User: What are we starting from?
The target, an arsenate reductase from Alphaproteobacteria: MVLYGLKTCDTCRKALKALNADFVDVRADGVPQEVLAEAQAHFGDRLLNTRSTTWREMDEAARQGAPLDLIAAHPTLMKRPLIVDGDQMYLGWDKATQAALGA
The starting nanobody: DVQLVESGGGLVNPGGSLRLSCAASGRTSNIISSGWFRQAPGKEREFVVAIFNDGVTYDAVSLEGRFTISRDNAKNTVYLQINSLRPEDTAVYYCASRSKPSDDDAEDEGAYEYWGQGTLVTVSS

Predicted starting complex, target first:
């Protein structure tokens, strides 16, 4: 089980305390392209964090770029945590995700 | 409901050190994390370091560990120790704090509710 996120994010910190998962700091190490592509297929528009300061400071032309390219260039644009457990993926730390993972 | 006041800025020589202070008053028991940001002339404000209530700290990798945050709970004061000062460290340094947990990133200035007025650090060239 791998959790992709930020150690400076409260939701990620809560999830890590509840799970026995390996942590990947996406700002430091990024997310593997295959993982991002699969996450985009599972979650679509949910994957992109448009509330971040990074997003709000981008001009309109930059915002029209491909979501995966934007996240690769700016890892904080990925919603977090992204949790991968075998063939299953979860995005965020809502009640449904907590129940699915036994937390 | 929280007021933050920075102090300790000034003119320093390259290679020197400086300690900034951020005194908090008001409803300080609600603070869950604090941080330092800086804004060099003509640049956007950028993250420097943060500290959480459990004592865990995180600093910007680009600053190469030269910036250390610490906290004195008895004085409601957060400190920024700046070592090996360089001319590019010239900036206004801002203290910030937040009281609500969220999925926001503590490196994102938008995560912070309370801000000080800033203190100027000038490193001579």
């Amino acid at each position: 089980m791998v959790l992709y996120g930020l150690k400076t994010c409260d939701t990620c910190r809560k999830a890590l305390k509840a799970l026995n998962a390996d942590f990947v700091d996406v700002r430091a190490d990024g997310v593997p392209q295959e993982v991002l592509a699969e996450a985009q297929a599972h979650f679509g528009d949910r994957l992109l964090n448009t509330r971040s300061t990074t997003w709000r400071e981008m001009d309109e032309a930059a915002r029209q770029g491909a979501p995966l390219d934007l996240i690769a260039a700016h890892p904080t644009l990925m919603k977090r945590p992204l949790i991968v457990d075998g063939d299953q993926m979860y995005l965020g730390w809502d009640k449904a995700t907590q129940a699915a993972l036994g937390a | 409901d929280v007021q933050l006041v920075e102090s300790g800025g000034g003119l320093v020589n390259p290679g020197g050190s400086l300690r900034l202070s951020c005194a908090a008053s008001g409803r300080t028991s609600n603070i869950i994390s604090s941080g330092w940001f800086r804004q060099a002339p003509g640049k956007e404000r950028e993250f420097v370091v943060a500290i959480f209530n459990d004592g865990v700290t995180y600093d910007a990798v680009s600053l190469e560990g030269r910036f250390t945050i610490s906290r004195d709970n008895a004085k409601n004061t957060v400190y920024l120790q700046i070592n090996s000062l360089r001319p590019e460290d010239t900036a206004v340094y801002y203290c910030a704090s937040r009281s609500k947990p969220s999925d926001d990133d503590a490196e994102d200035e938008g995560a912070y509710e309370y801000w000080g007025q800033g203190t100027l650090v000038t490193v001579s060239s």
Where do they meet?

Model: The target's site includes loop residues Leu6 to Cys9, Arg51 and Arg80, and helical residues Asp10, Thr11, Arg13, Lys17, Arg27, Thr53 and Arg56. It is largely basic, and the nanobody approaches with CDR2 and an acidic CDR3. Numbering is sequential along each chain, not an antibody scheme. All structures and outcomes here come from computation, not experiment. Each trial swaps binder residues in the incumbent, the best design so far.

User: What does Phe52His/Asp54Tyr/Ala106Ser do?

Model: It comes out far behind in the prediction, with no reliable binding pose. In the incumbent, Phe52 rests against target Thr8 and Arg13, Asp54 forms a salt bridge with Arg13, and Ala106 pairs backbones with Thr8. Losing that charge pair may hurt, but no swap is isolated.

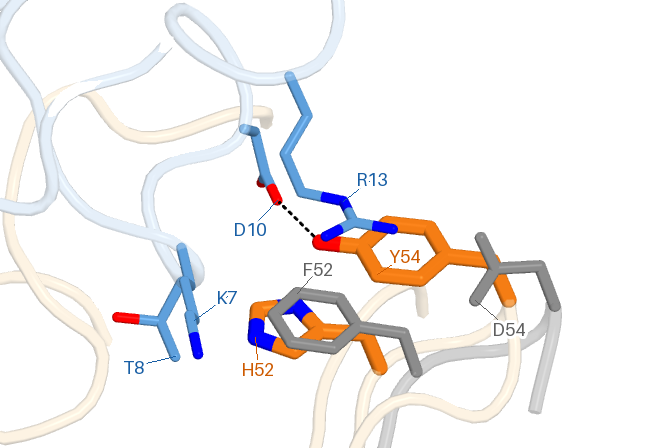
Asp54Tyr and Phe52His near target Thr8 and Arg13, with old side chains gray, new ones orange and target residues blue. Throughout, dashed lines are the polar contacts of just the one model drawn; the text goes by what most predictions agree on, which may be fewer bonds.

User: And Phe52Arg/Asp103Gln/Asp104His?

Model: Predicted affinity decreases sharply, and the model cannot place the binder with confidence. Asp103 gives up the charge it pairs with target Arg51, Asp104 loses its charge near Arg80, and Arg52 would meet target Arg13. Making the binder more positive probably suits this basic site poorly.

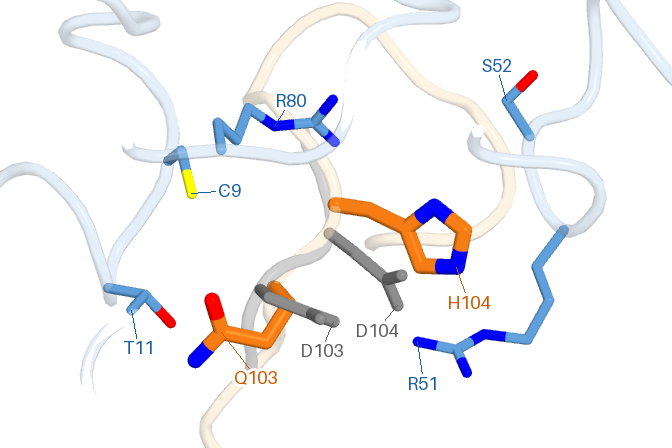
Asp103Gln and Asp104His, laid onto the earlier pose, near target Arg51 and Arg80.

User: How does Tyr58Phe/Asp104Ser/Asp108Asn fare?

Model: It ranks lower, with an uncertain pose. In the incumbent, Tyr58 lies against target Lys7 and Thr8, while CDR3's Asp108 hydrogen-bonds to Thr53. Two more acids disappear here, which may matter.

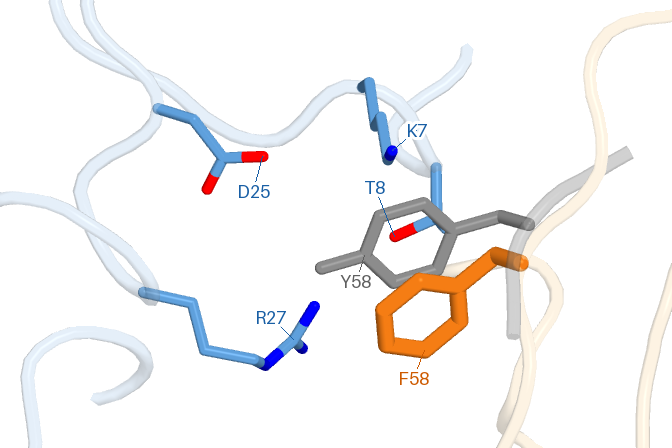
Tyr58Phe near target Lys7 and Thr8.

User: What about Ser33His, in CDR1?

Model: That is a predicted gain, and it becomes the incumbent. Serine makes no lasting contact, whereas the longer histidine hydrogen-bonds to target Asp10. Binder Ser102 and Asp103 also pick up contacts with target Thr11, apparently helping to offset the lost salt bridge between binder Arg98 and Asp10.

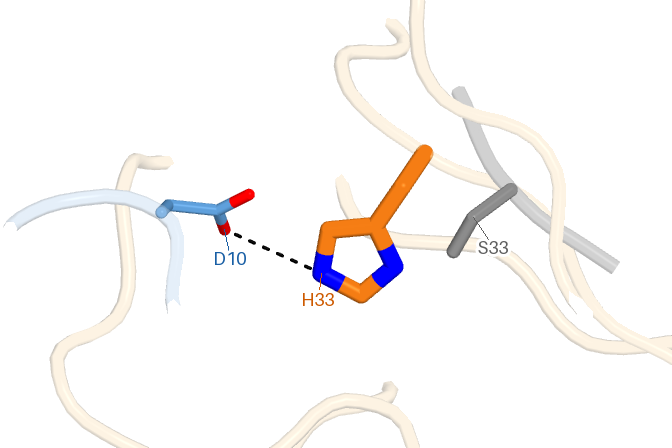
Ser33His beside target Asp10.

User: Lys100Arg/Asp103Ala/Asp108Glu?

Model: This scores below the incumbent. Position 100 only grazes target Asp10 either way. Ala103 keeps the backbone bond to target Arg80 but loses the Arg51 salt bridge and the Thr11 packing. Glu108 retains its bond to the target's Thr53 backbone but drops the other hydrogen bond to that residue, suggesting that aspartate's length fits better.

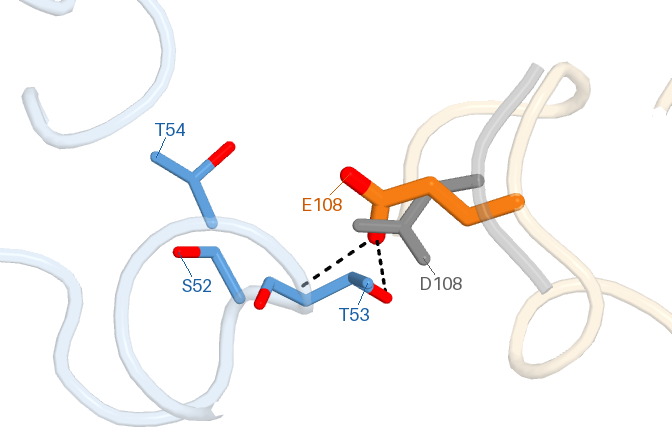
Asp108Glu beside target Thr53.

User: What happens with Phe52Leu alone?

Model: Predicted affinity decreases, and the pose becomes unreliable. Leucine is still hydrophobic, but in this background it may not replace the ring's broad contact with target Thr8 and Arg13.

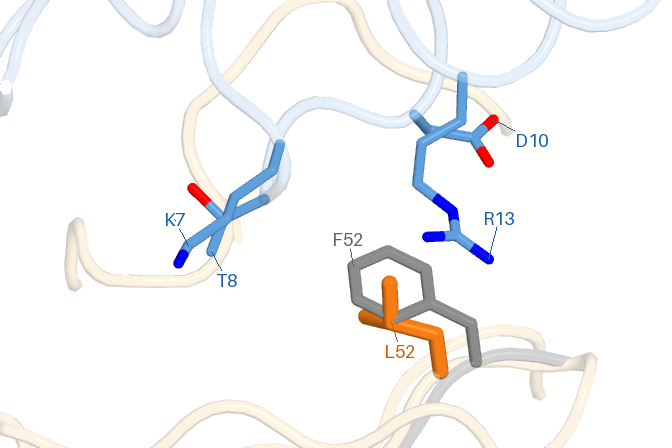
Phe52Leu near target Thr8 and Arg13.

User: And Ser102Thr/Asp104Tyr/Ala106Pro?

Model: A large predicted loss, with no dependable pose. The incumbent's Ser102 pairs its backbone with target Asp10 and Thr11, and Ala106 does so with Thr8. Proline has no backbone NH and restricts the loop, so it could disrupt that pairing, while tyrosine replaces an acid near target Arg51 and Arg80.

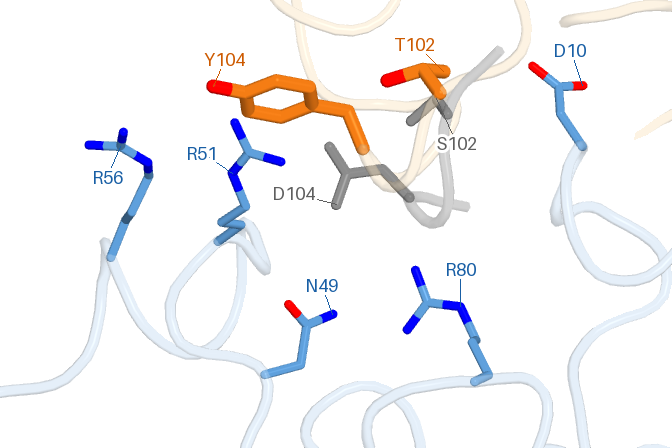
Ser102Thr and Asp104Tyr near target Asp10, Arg51 and Arg80.

User: How about Ser102Ile/Asp105Trp/Glu109Ser?

Model: It ranks far lower, and no convincing complex emerges. Asp105 normally touches target Leu6, hydrogen-bonds to Thr8 and forms a salt bridge with Arg27; bulky, neutral tryptophan cannot reproduce that combination. Isoleucine may also crowd the backbone pairing at 102. Glu109 has only a marginal contact to lose.

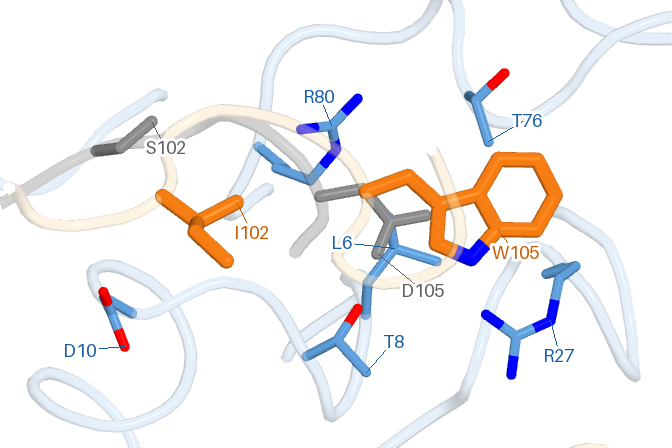
Asp105Trp and Ser102Ile near target Leu6, Thr8, Asp10 and Arg27.

User: Val56Gly/Glu107Gln/Gly110Gln?

Model: This comes out ahead in the prediction, and all three swaps carry forward. Where glycine had no steady contact, Gln110 hydrogen-bonds to target Arg56 and the Arg51 backbone. That plausibly compensates for position 107 giving up its salt bridge with target Arg27, though the credit cannot be divided. Binder position 56 still just brushes target Arg13.

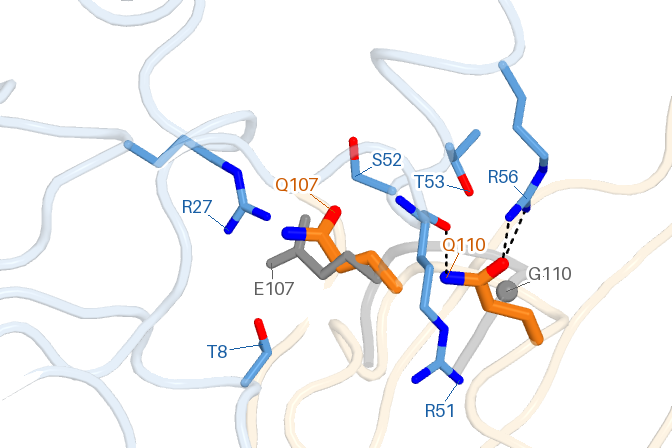
Gly110Gln and Glu107Gln near target Arg27, Arg51 and Arg56.

User: What of Ser102Met/Asp103Gln/Ala106Tyr?

Model: The variant scores far below the incumbent and has no trustworthy pose. All three positions bond through their backbones: 102 to target Asp10 and Thr11, 103 to Arg80, and 106 to Thr8. Larger side chains may keep the loop from lying close enough.

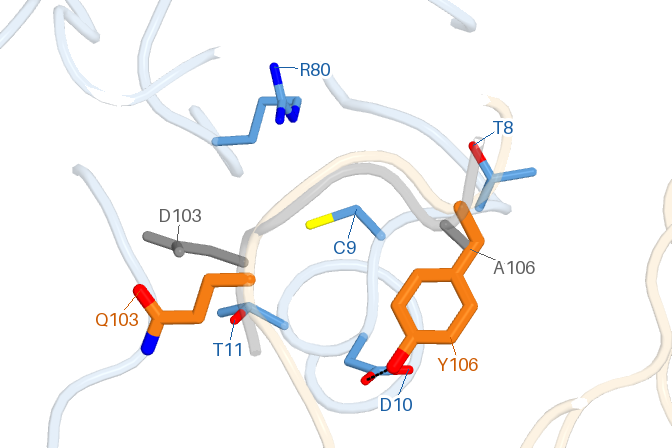
Asp103Gln and Ala106Tyr near target Thr8 and Arg80.

User: And Tyr58His by itself?

Model: The prediction is essentially level, so the incumbent stays. The smaller CDR2 ring keeps contact with target Thr8 but loses Lys7. Elsewhere, binder Asp104 gains a salt bridge with target Arg51, and Ser102 a hydrogen bond to target Asp10, so the changes may cancel.

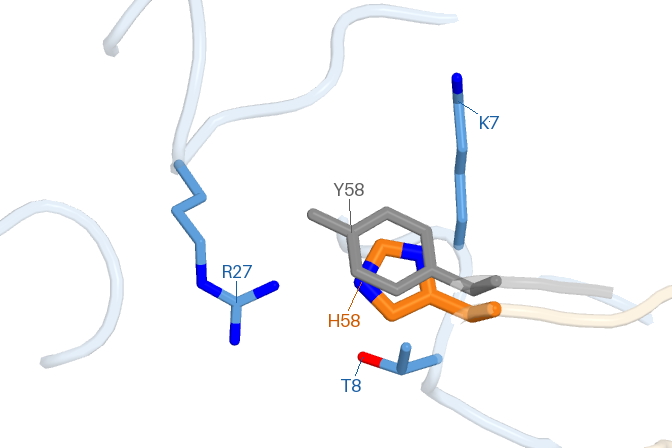
Tyr58His near target Lys7 and Thr8.

User: Asp54Trp/Ser102Tyr/Asp103Leu?

Model: It falls far behind in the prediction, leaving the pose unresolved. Tryptophan removes the acid that pairs with target Arg13. Tyrosine and leucine put bulk and hydrophobic surface where CDR3 hydrogen-bonds to target Asp10, Thr11 and Arg80, probably a poor match for so polar a patch.

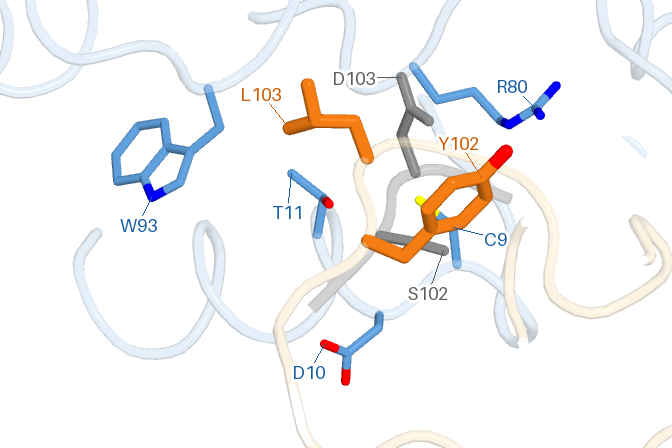
Ser102Tyr and Asp103Leu near target Asp10, Thr11 and Arg80.

User: What does Phe52Asn/Asp105Leu/Gln107Tyr give?

Model: A steep predicted loss, without a credible pose. Leucine is close to Asp105 in size, yet it can form neither the hydrogen bond to target Thr8 nor the salt bridge with Arg27. Asn52 offers less nonpolar surface to Thr8 and Arg13, and tyrosine replaces a glutamine that makes only light contact.

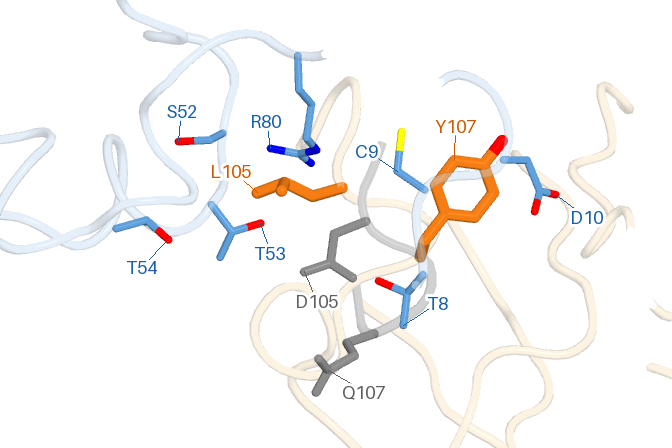
Asp105Leu and Gln107Tyr with target Thr8 and Thr53 among the residues drawn.

User: And Ile32Ser/Phe52Leu/Tyr58His?

Model: Predicted affinity increases, making this the incumbent. Ser32 eases away from target Asp10, against which isoleucine was packed. Leu52 keeps the contacts with target Thr8 and Arg13, and His58 touches Thr8. Binder Asn53 gains a backbone bond to Asp10, and Asp54 now lies against both target Arg13 and Lys17.

Earlier, Phe52Leu alone ranked lower and Tyr58His alone was neutral, so context matters. The smaller side chains may together let CDR2 settle closer, but Ile32Ser is never tested alone.

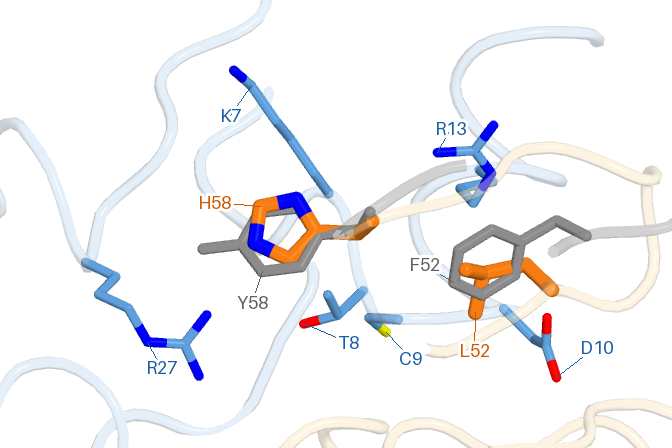
Phe52Leu and Tyr58His near target Lys7, Thr8 and Arg13.

User: How does Gly56Trp/Pro101Lys/Asp108Leu do?

Model: It ranks much lower. Trp56 gains packing against target Lys7, Thr8 and Arg13, but Leu108 loses the hydrogen bonds to Thr53, and Lys101 makes no steady contact where proline grazed target Asp10. Binder Ser102 and Asp103 also lose their bonds to target Thr11. The new contacts apparently cannot make up for a loosened CDR3.

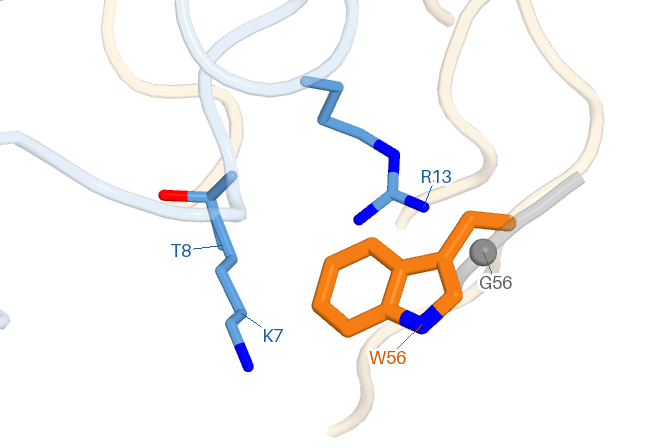
Gly56Trp near target Lys7, Thr8 and Arg13.

User: Ser32Phe/Asp54Arg/Asp103Glu?

Model: Predicted affinity decreases greatly, and the binder's placement is in doubt. The incumbent's Asp54 forms salt bridges with target Arg13 and Lys17, both of which should repel an arginine. Phe32 adds bulk beside target Asp10, and Glu103 lengthens a residue whose backbone bonds to Thr11 and Arg80.

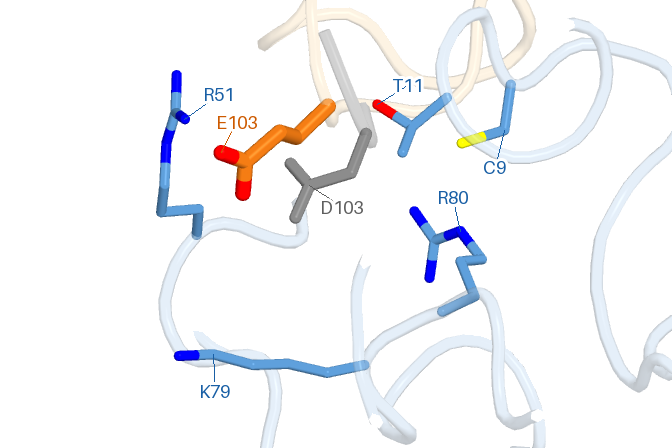
Asp103Glu near target Thr11, Arg51 and Arg80.

User: What about Asn30Ser/Gly56Ala/Glu113Asp?

Model: It scores above the incumbent and replaces it. Positions 30 and 113 make no steady target contact before or after, and Ala56 only skims target Arg13, as glycine did. Binder Gln110 gains a backbone bond to target Arg51, but the swapped residues' own contacts do not explain the result.

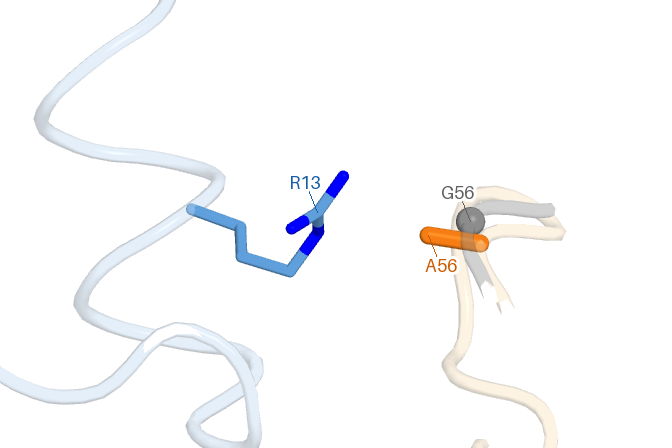
Gly56Ala near target Arg13.

User: Which design ranks highest overall?

Model: That last one, which has a confidently modelled interface and comes out far ahead of the start in the prediction. It carries Asn30Ser/Ile32Ser/Ser33His/Phe52Leu/Val56Ala/Tyr58His/Glu107Gln/Gly110Gln/Glu113Asp.
Its sequence: DVQLVESGGGLVNPGGSLRLSCAASGRTSSISHSGWFRQAPGKEREFVVAILNDGATHDAVSLEGRFTISRDNAKNTVYLQINSLRPEDTAVYYCASRSKPSDDDAQDEQAYDYWGQGTLVTVSS

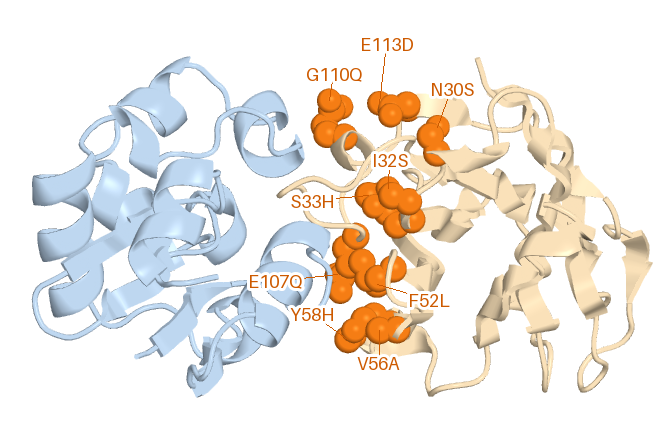
The final complex, with the target pale blue, the binder pale orange and side chains that differ from the start as orange spheres.

User: So what does this target want from a binder?

Model: The predictions favor acids facing its basic residues: binder Asp54 with target Arg13 and Lys17, Asp104 with Arg51, and Asp105 with Arg27. They also favor a close-lying CDR3, where Ser102, Asp103 and Ala106 bond through their backbones to target Thr11, Arg80 and Thr8, and Asp108 hydrogen-bonds to Thr53.

Around that core, they favor polar side chains that reach a partner: binder His33 for target Asp10, the one gain isolated by a single swap, and Gln110 for Arg51 and Arg56. Leu52 and His58 cover target Thr8, but come out ahead only in a combination that includes Ser32. Binder position 56 does well small, and 107 need not be charged.

The predictions argue against bulk or proline at 102 and 106, added positive charge near target Arg13, and hydrophobic replacements for the interface aspartates. Those warnings rest on combined swaps, so they describe a pattern more firmly than the cost of any one residue.